User: What surface does this antibody Fv cover on its target, structural protein P5 of the Methylococcus prophage MuMc02?

Target: MSFQKPRGLRNNNPGNLVYSPRNAWEGQVGHDGRFARFEQMEDGVRALGVTLLNYQRKRQLHTVRQIITRWAPPNENDTATYIRRVAAALDVGADDRIILSDRKTLTLLVWAISTHENGAMACERWLKHEDVEAGVDRALR

Starting Fv: VH: EVQLQQSGAELVKPGASVKLSCTASGFTSLLDFIHWVKQRPEQGLEWIGRISYFLGTARYDPKFQGKATITADTSSNSAYLQVSSLTSEDTAVYYCAREGFDGQGLLYWGQGTSVTVSS VL: DIQMTQTTSSLSASLGDRVTISCRASQDIFKAVNWYQQKPDGTVKLLIYYAPYLQSGVPSRFSGSGSGTDYSLTISNLEQEDVATYFCQQRNSKSYTFGGGTKLEIK

Modelled complex:
């Protein structure tokens, strides 16, 4: 049986980070017209992790609602559903304060975002645990 | 499709403990929750609690706090329910159920494990 | 905690009938209610989630409705395979409480 890899996973960009000519990520090898493309999955995971850490470190966003609203604004997304799914996955209220420098919390947030962006079945098949762990560890350094 | 296989029937003495297992095959996600549900003979369903597969932390109905312990082992794709200080009121079928990321509810159920507490 | 009450414990109906099973919450649950079917062999299936939404693969003769504290499951055009016990479950609190169940039989 064959089915097609989602765009984000084909790009090794599980968060679907938008390409920016001003900001070349480590391991970035191109783009698909809108989204960045990475050489390895762990590169795309790291980029997602760093983005999320910077929301908290530089913009003082401390809750799932705040983080996801910044990540996926309502003008292009069903942000309310996104917030609900991510908060449920982290087993927190949407307005509870979370600490993204905690390895478990960042890892789970990366999984939740990747799963929302690409679908649960696709992530199970093509988003390896090892790549997520490695990318998160690199983002935390 | 997820399949949940539960451990076999248990015949146990009052005052003992029992540990039941639930193992998933097929598609699974780190973001899933495993729930445990009790059903006494000819009675309804009672929610015991759930565990976050990733976080390893469990949440319980107050009636089962201190009575039930839920654990998970992601390496074996399994969850466990331990029921302590068994009495005749613990005689029941115990179900595990898996809730996925979409949060719609208890979509996949195991076949149930019968526990009989007899002196 | 939130109690869920299904006052009708047993219900008997004929093939082709329309039946309604009621569930009442002890407080507002903001449509956070699911409905489950348990067949006589013990197998359990999610039918309805968050009040009116039909789970994928469930026949359209099943429907859910309600708001506030009062919710119902309706089965139209009753079929033999619908012989089962039906449970509501609230998901508005930290404990996901079930109702007592309503056993449906075909006469």
């Amino acid at each position: 049986m064959s089915f097609q890899k989602p765009r984000g996973l084909r790009n090794n960009n599980p968060g679907n980070l938008v390409y920016s000519p001003r900001n070349a990520w480590e391991g970035q090898v191109g783009h698909d017209g809108r989204f960045a493309r990475f050489e390895q999955m762990e590169d795309g995971v790291r980029a997602l992790g760093v983005t999320l850490l910077n929301y908290q470190r530089k913009r003082q966003l401390h809750t799932v609602r705040q983080i996801i609203t910044r990540w996926a604004p309502p003008n292009e997304n069903d942000t309310a559903t996104y917030i609900r799914r991510v908060a449920a996955a982290l087993d927190v209220g949407a307005d509870d304060r979370i600490i993204l420098s905690d390895r478990k919390t960042l890892t789970l947030l990366v999984w939740a975002i990747s799963t929302h962006e690409n679908g649960a079945m696709a992530c199970e098949r093509w988003l390896k645990h090892e790549d997520v762990e490695a990318g998160v560890d690199r983002a935390l350094r | 499709e997820v399949q949940l296989q539960q451990s076999g029937a248990e015949l146990v003495k009052p005052g003992a403990s029992v540990k039941l297992s639930c193992t998933a095959s097929g598609f699974t996600s780190l973001l899933d929750f495993i729930h445990w549900v009790k059903q006494r003979p000819e009675q309804g369903l009672e929610w015991i609690g759930r565990i976050s597969y990733f976080l390893g932390t469990a949440r319980y109905d107050p009636k089962f706090q201190g009575k039930a312990t839920i654990t998970a082992d992601t390496s074996s794709n399994s969850a466990y329910l331990q029921v302590s200080s068994l009495t005749s009121e613990d005689t029941a079928v115990y179900y595990c159920a898996r809730e996925g990321f979409d949060g719609q509810g208890l979509l996949y159920w195991g076949q149930g494990t019968s526990v009989t507490v007899s002196s | 905690d939130i109690q869920m009450t299904q006052t009708t414990s047993s219900l008997s109906a004929s093939l082709g009938d329309r039946v309604t099973i009621s569930c009442r919450a002890s407080q507002d649950i903001f449509k956070a209610v699911n409905w489950y079917q348990q067949k006589p062999d013990g197998t359990v299936k999610l039918l309805i989630y968050y009040a009116p939404y039909l789970q994928s693969g469930v026949p359209s003769r099943f429907s859910g409705s309600g708001s506030g504290t009062d919710y119902s499951l309706t089965i139209s055009n009753l079929e033999q395979e619908d012989v089962a016990t039906y449970f509501c479950q609230q998901r508005n609190s930290k404990s996901y409480t079930f109702g007592g169940g309503t056993k449906l039989e075909i006469k």

Advisor: A mostly helical one. Heavy-chain CDR-H1 and CDR-H2 cover a patch around the target's Leu108 and Trp111, CDR-H3 lies against Arg85 and Ala89, and heavy-chain Arg50 and Arg59 form salt bridges with Asp91, in a target loop. Numbering is sequential along each chain. Every structure and outcome here is a computational prediction, not a measurement.

User: What does heavy-chain Leu55 to Gly do, in CDR-H2?

Advisor: It ranks far lower than the starting design, which remains the incumbent. Leu55 rests against the target's Leu108, and with glycine no reliable pose emerges. Removing the side chain probably strips away a needed hydrophobic contact, and may loosen the loop.

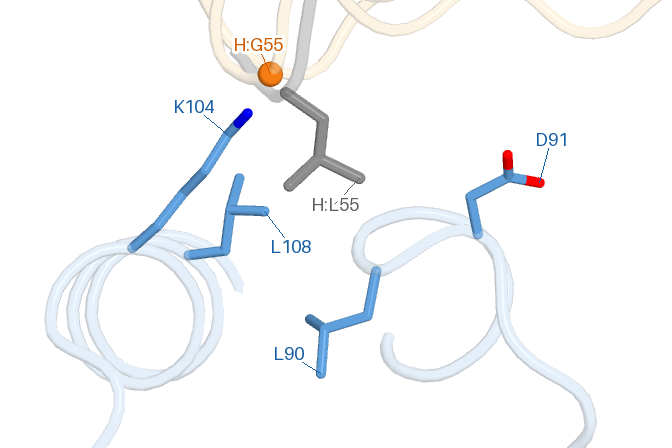
Heavy-chain Leu55 to Gly near target Lys104 and Leu108, with the old side chain gray, the new orange and target residues blue. The close-ups each come from a single predicted structure, whose polar contacts are dashed; a bond that most other predictions lack is treated as absent in the text.

User: And heavy-chain Ser29 to Pro, in CDR-H1?

Advisor: This outperforms in silico and becomes the incumbent. Neither residue touches the target consistently, but other heavy-chain contacts shift: Leu31 gains the target's His129, Phe101 gains Leu108 and Trp111, and Leu30 leaves Trp111. Proline restricts the backbone, so it may act through loop shape.

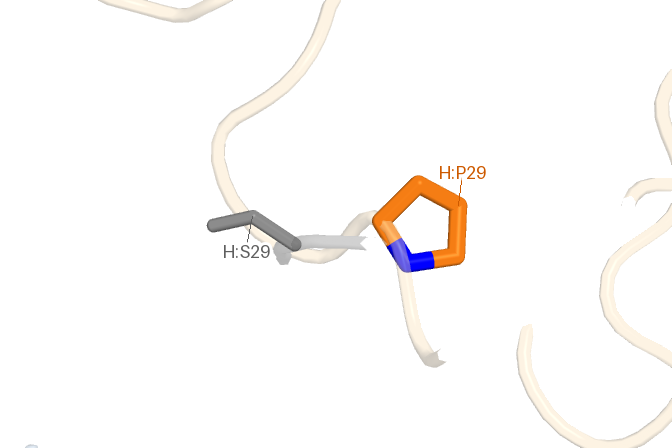
Heavy-chain Ser29 to Pro, with the old binder laid onto the new pose and no target residue close enough to draw.

User: What about heavy-chain Phe54 to Leu together with Leu55 to Gly?

Advisor: The pair is expected to reduce affinity greatly. In the incumbent, Phe54 lies across the target's Lys104, Thr107 and Leu108, with Leu55 also on Leu108. Shrinking both leaves the binding mode uncertain, and this trial cannot divide the blame.

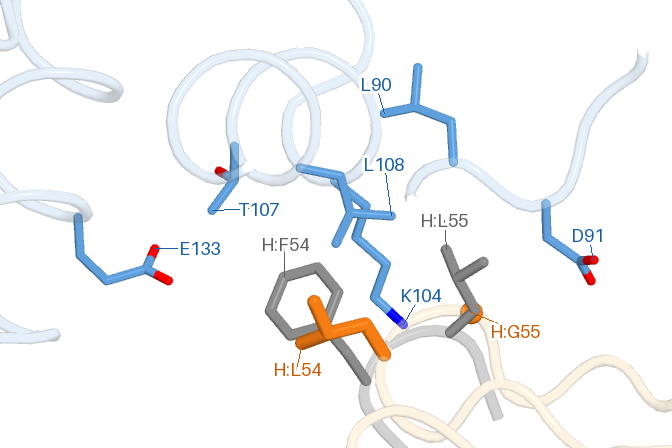
Heavy-chain Phe54 to Leu and Leu55 to Gly, laid onto the earlier pose near target Lys104, Thr107 and Leu108.

User: And heavy-chain Phe54 to Leu alone?

Advisor: It is far inferior by the score, with no dependable pose. Leucine is still hydrophobic, so the broad, flat ring is probably what lets Phe54 span its three target residues.

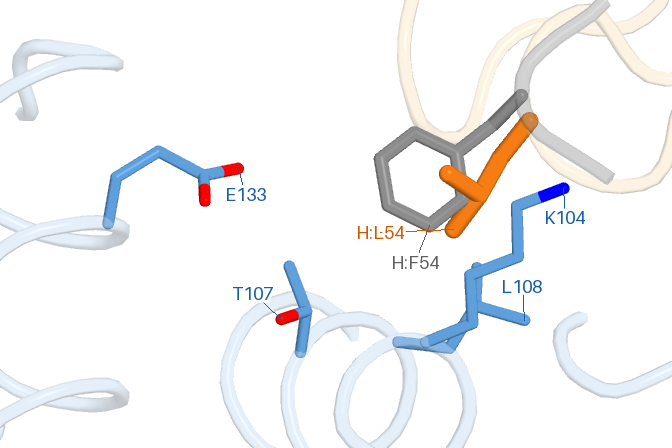
Heavy-chain Phe54 to Leu beside target Lys104, Thr107 and Leu108.

User: How does heavy-chain Asp102 to Glu fare, in CDR-H3?

Advisor: It ranks far below the incumbent. Asp102 sits against the target's Ala120, whereas the glutamate variant cannot be placed with confidence. The charge is unchanged, so the extra methylene may fit poorly, though one small contact hardly explains so large a drop.

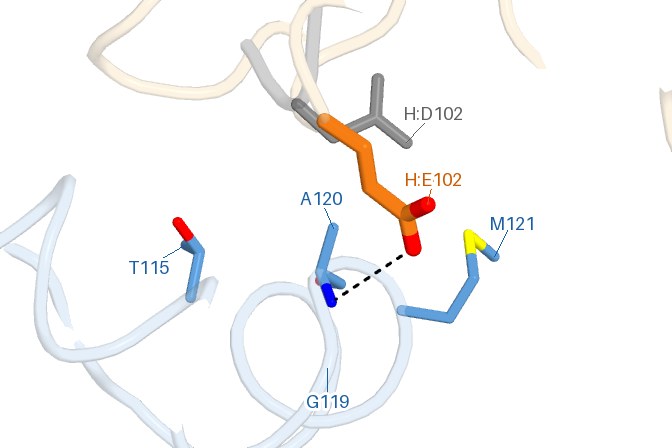
Heavy-chain Asp102 to Glu near target Gly119, Ala120 and Met121.

User: What happens with heavy-chain Ser52 to Met, in CDR-H2?

Advisor: The variant underperforms badly in silico. Ser52 has no lasting target contact, yet methionine leaves the pose unresolved. Lost contacts cannot account for that; perhaps the longer side chain crowds the interface or distorts the loop.

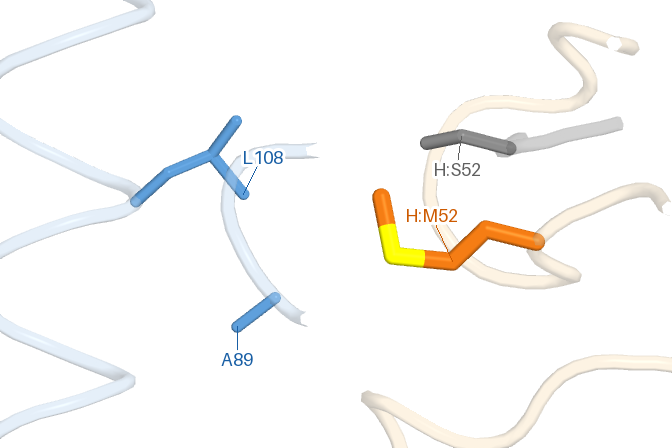
Heavy-chain Ser52 to Met near target Ala89 and Leu108.

User: And heavy-chain Leu55 to Gly, now with Pro29 present?

Advisor: Again it ranks far lower. The incumbent still has Leu55 on the target's Leu108, and without it no convincing complex forms. Proline in the neighbouring loop does not appear to compensate.

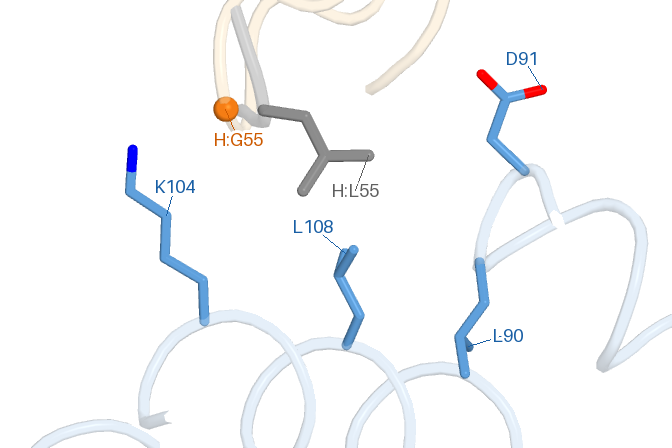
Heavy-chain Leu55 to Gly, laid onto the earlier pose near target Lys104 and Leu108.

User: What about heavy-chain Leu30 to Val, in CDR-H1?

Advisor: It ranks about level, so the incumbent stays. Leu30 touches the target's His129, while valine touches Trp111. Heavy-chain Leu31 trades His129 for Thr115, and Phe101 trades Leu108 and Trp111 for Arg85 and Thr115. These exchanges seem to cancel, suggesting that either aliphatic side chain serves.

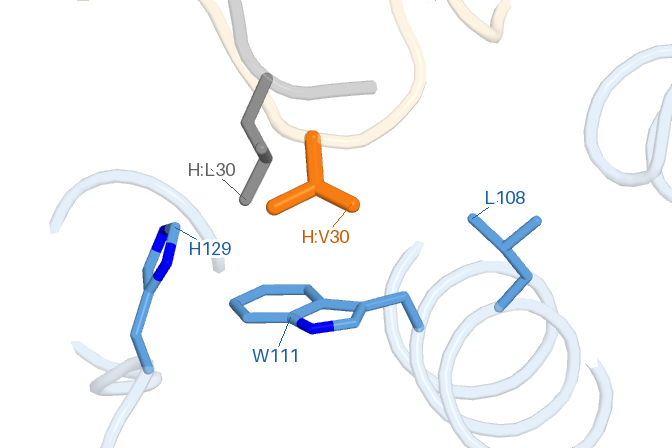
Heavy-chain Leu30 to Val near target Trp111 and His129, with the old binder laid onto the new pose.

User: What do heavy-chain Leu31 to Tyr and Arg50 to Lys do together?

Advisor: They are expected to enhance affinity, and both join the incumbent. Tyr31 keeps leucine's contacts with the target's Trp111 and His129 and adds Thr107 and Leu108. Lys50 preserves the salt bridge to Asp91. Meanwhile, heavy-chain Phe101 leaves Ala89, Leu108 and Trp111 and gains Ala120. The ring's wider reach is a plausible benefit, but this trial cannot credit either mutation alone.

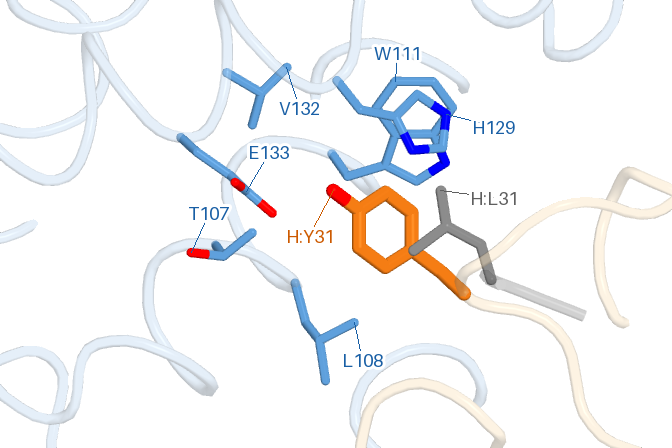
Heavy-chain Leu31 to Tyr among target Thr107, Leu108, Trp111 and His129.

User: How about heavy-chain Phe101 to Pro with Asp102 to Glu?

Advisor: That combination is inferior by the score. Phe101 covers the target's Ala120 and Met121, while proline reaches only Ala120. Asp102 now forms a salt bridge with the target's Arg85, which glutamate merely grazes. Either loss could contribute.

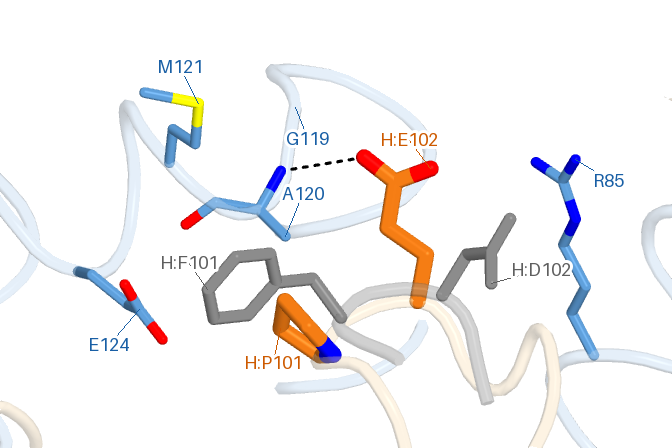
Heavy-chain Phe101 to Pro and Asp102 to Glu near target Arg85, Ala120 and Met121.

User: And heavy-chain Leu55 to Gly with light-chain Tyr96 to Ala?

Advisor: A large reduction in affinity is predicted, and the pose becomes unreliable. Leu55 lies on the target's Leu108, while Tyr96, in CDR-L3, only brushes Asp91. Gly55 alone gives similar drops in earlier designs, so the light-chain mutation's effect is unknown.

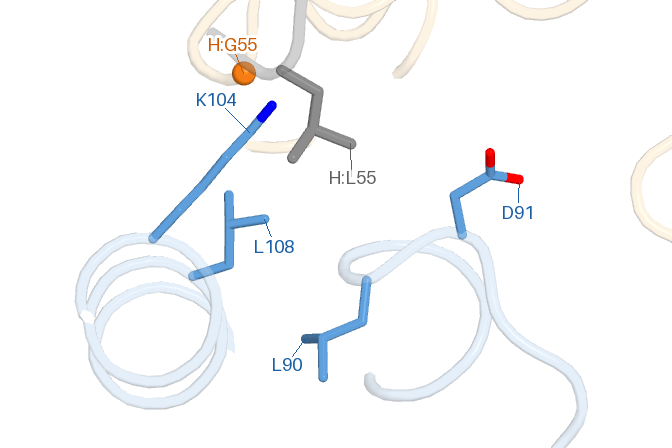
Heavy-chain Leu55 to Gly near target Asp91, Lys104 and Leu108.

User: What if heavy-chain Pro29 goes back to Ser?

Advisor: The reversion ranks higher and becomes the incumbent. Proline makes no regular target contact, whereas serine now hydrogen-bonds to the target's Glu124, a bond absent from the starting design. Tyr31 and Lys50 may position the loop so that the hydroxyl can reach. The preference here evidently depends on the surrounding sequence.

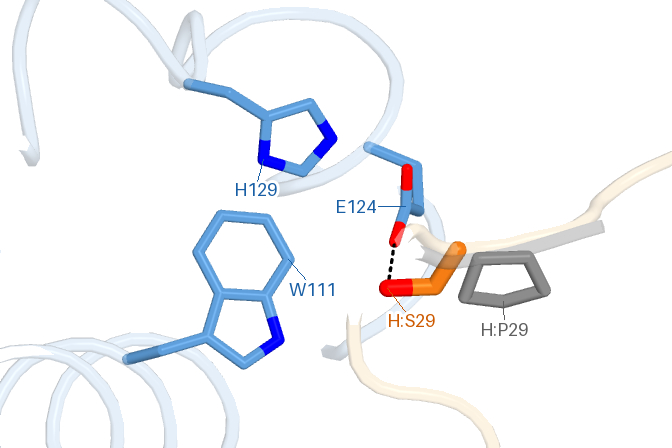
Heavy-chain Pro29 to Ser near target Trp111, Glu124 and His129.

User: And returning heavy-chain Tyr31 to Leu?

Advisor: That underperforms in silico, so tyrosine stays. Tyr31 contacts the target's Thr107, Leu108, Trp111 and His129, and hydrogen-bonds to His129; leucine meets only Trp111 and Thr115. Heavy-chain Phe27 gains Ala120, and Phe101 moves from Ala120 to Arg85 and Ala89. Since Lys50 is unchanged, this isolates a benefit of tyrosine, probably from its ring and hydroxyl together.

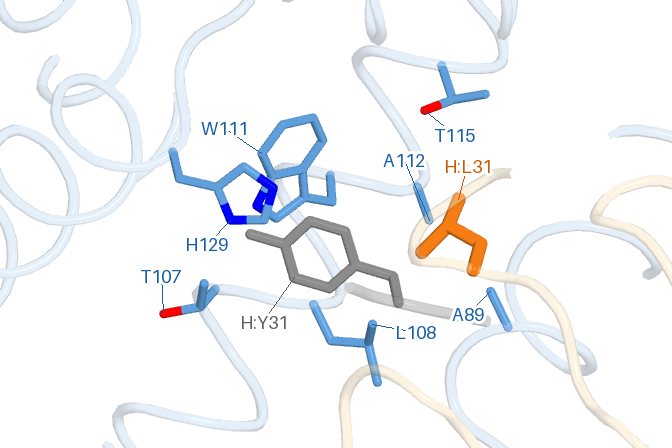
Heavy-chain Tyr31 to Leu among target Thr107, Leu108, Trp111, Thr115 and His129.

User: What does heavy-chain Lys50 to Tyr do, in CDR-H2?

Advisor: It is far inferior by the score, yielding no trustworthy pose. Lys50, like arginine before it, pairs with the target's Asp91. Neutral tyrosine cannot form that salt bridge, so positive charge probably matters, though the ring's bulk may also interfere.

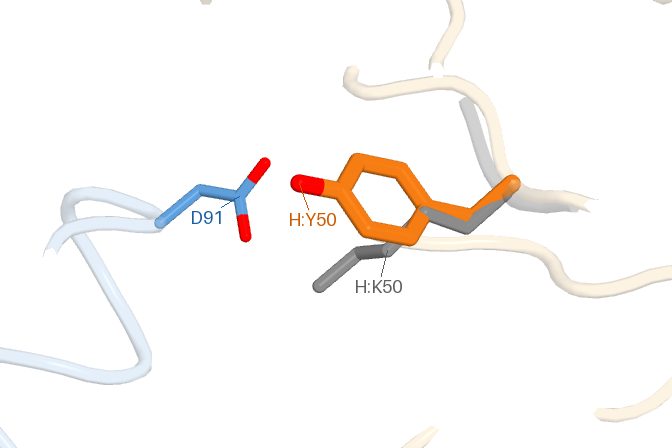
Heavy-chain Lys50 to Tyr, laid onto the earlier pose beside target Asp91.

User: And heavy-chain Leu55 to Gly combined with Asp102 to Glu?

Advisor: Together they rank far lower. Leu55 now touches the target's Lys104 as well as Leu108, and Asp102 leans on Arg85. The variant has no well-defined placement, matching what each mutation does separately in earlier designs.

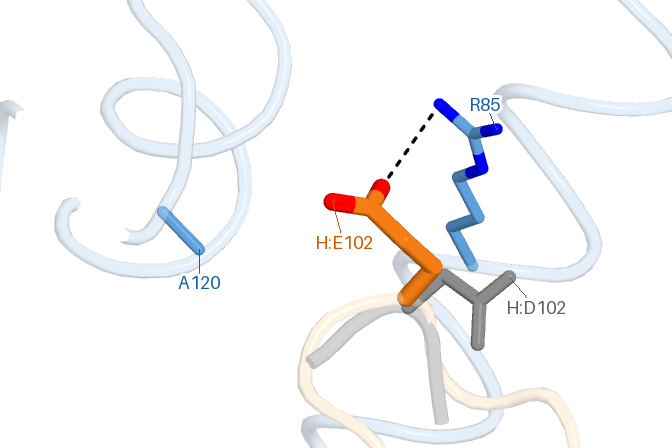
Heavy-chain Asp102 to Glu near target Arg85 and Ala120.

User: What about heavy-chain Phe54 to Leu with Thr57 to Ile?

Advisor: This pair is expected to reduce affinity sharply. Leu54 keeps the target's Leu108 but loses Lys104 and Thr107, and neither residue at heavy-chain position 57 makes steady contact. Heavy-chain Tyr31 also loses its packing against Thr107 and His129, and Leu55 loses Lys104. This fits the idea that the Phe54 ring steadies the patch, although isoleucine's share is not isolated.

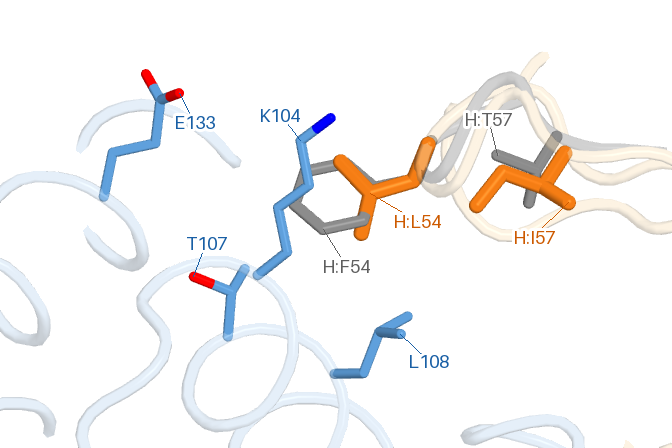
Heavy-chain Phe54 to Leu and Thr57 to Ile near target Lys104, Thr107 and Leu108.

User: Which design is best overall?

Advisor: The incumbent, which differs from the start only by heavy-chain Leu31 to Tyr and Arg50 to Lys. It ranks far higher than the starting design, and its interface is confidently predicted.

Final Fv: VH: EVQLQQSGAELVKPGASVKLSCTASGFTSLYDFIHWVKQRPEQGLEWIGKISYFLGTARYDPKFQGKATITADTSSNSAYLQVSSLTSEDTAVYYCAREGFDGQGLLYWGQGTSVTVSS VL: DIQMTQTTSSLSASLGDRVTISCRASQDIFKAVNWYQQKPDGTVKLLIYYAPYLQSGVPSRFSGSGSGTDYSLTISNLEQEDVATYFCQQRNSKSYTFGGGTKLEIK

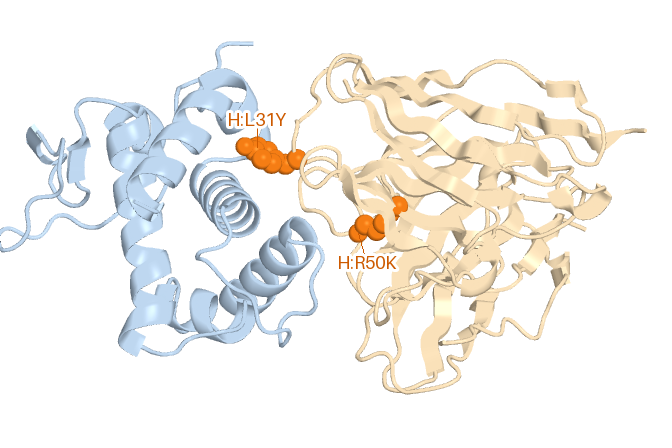
The whole final complex, with the target pale blue, the binder pale orange and side chains that differ from the start as orange spheres.

User: So what does this target want from a binder?

Advisor: The predictions favor broad hydrophobic cover of the target's Lys104, Thr107, Leu108 and Trp111, supplied by aromatic rings at heavy-chain positions 31 and 54 and leucine at 55. Tyrosine at 31 also hydrogen-bonds to the target's His129.

They favor positive charge facing the target's Asp91, from heavy-chain Lys50 and Arg59, though lysine is never compared with arginine in isolation. With Tyr31 and Lys50 present, heavy-chain Ser29 is preferred and reaches the target's Glu124, while position 30 appears to accept leucine or valine.

In CDR-H3, the models support keeping the short acidic Asp102 by the target's Arg85 and, less certainly, Phe101 on Ala120. Heavy-chain Gln104 and light-chain Tyr50 contact the target's Arg84 but are untested.

The heavy-chain changes the predictions disfavor are shrinking Tyr31, Phe54 or Leu55, replacing the charge at 50 with tyrosine, enlarging Ser52 to methionine and lengthening Asp102 to glutamate.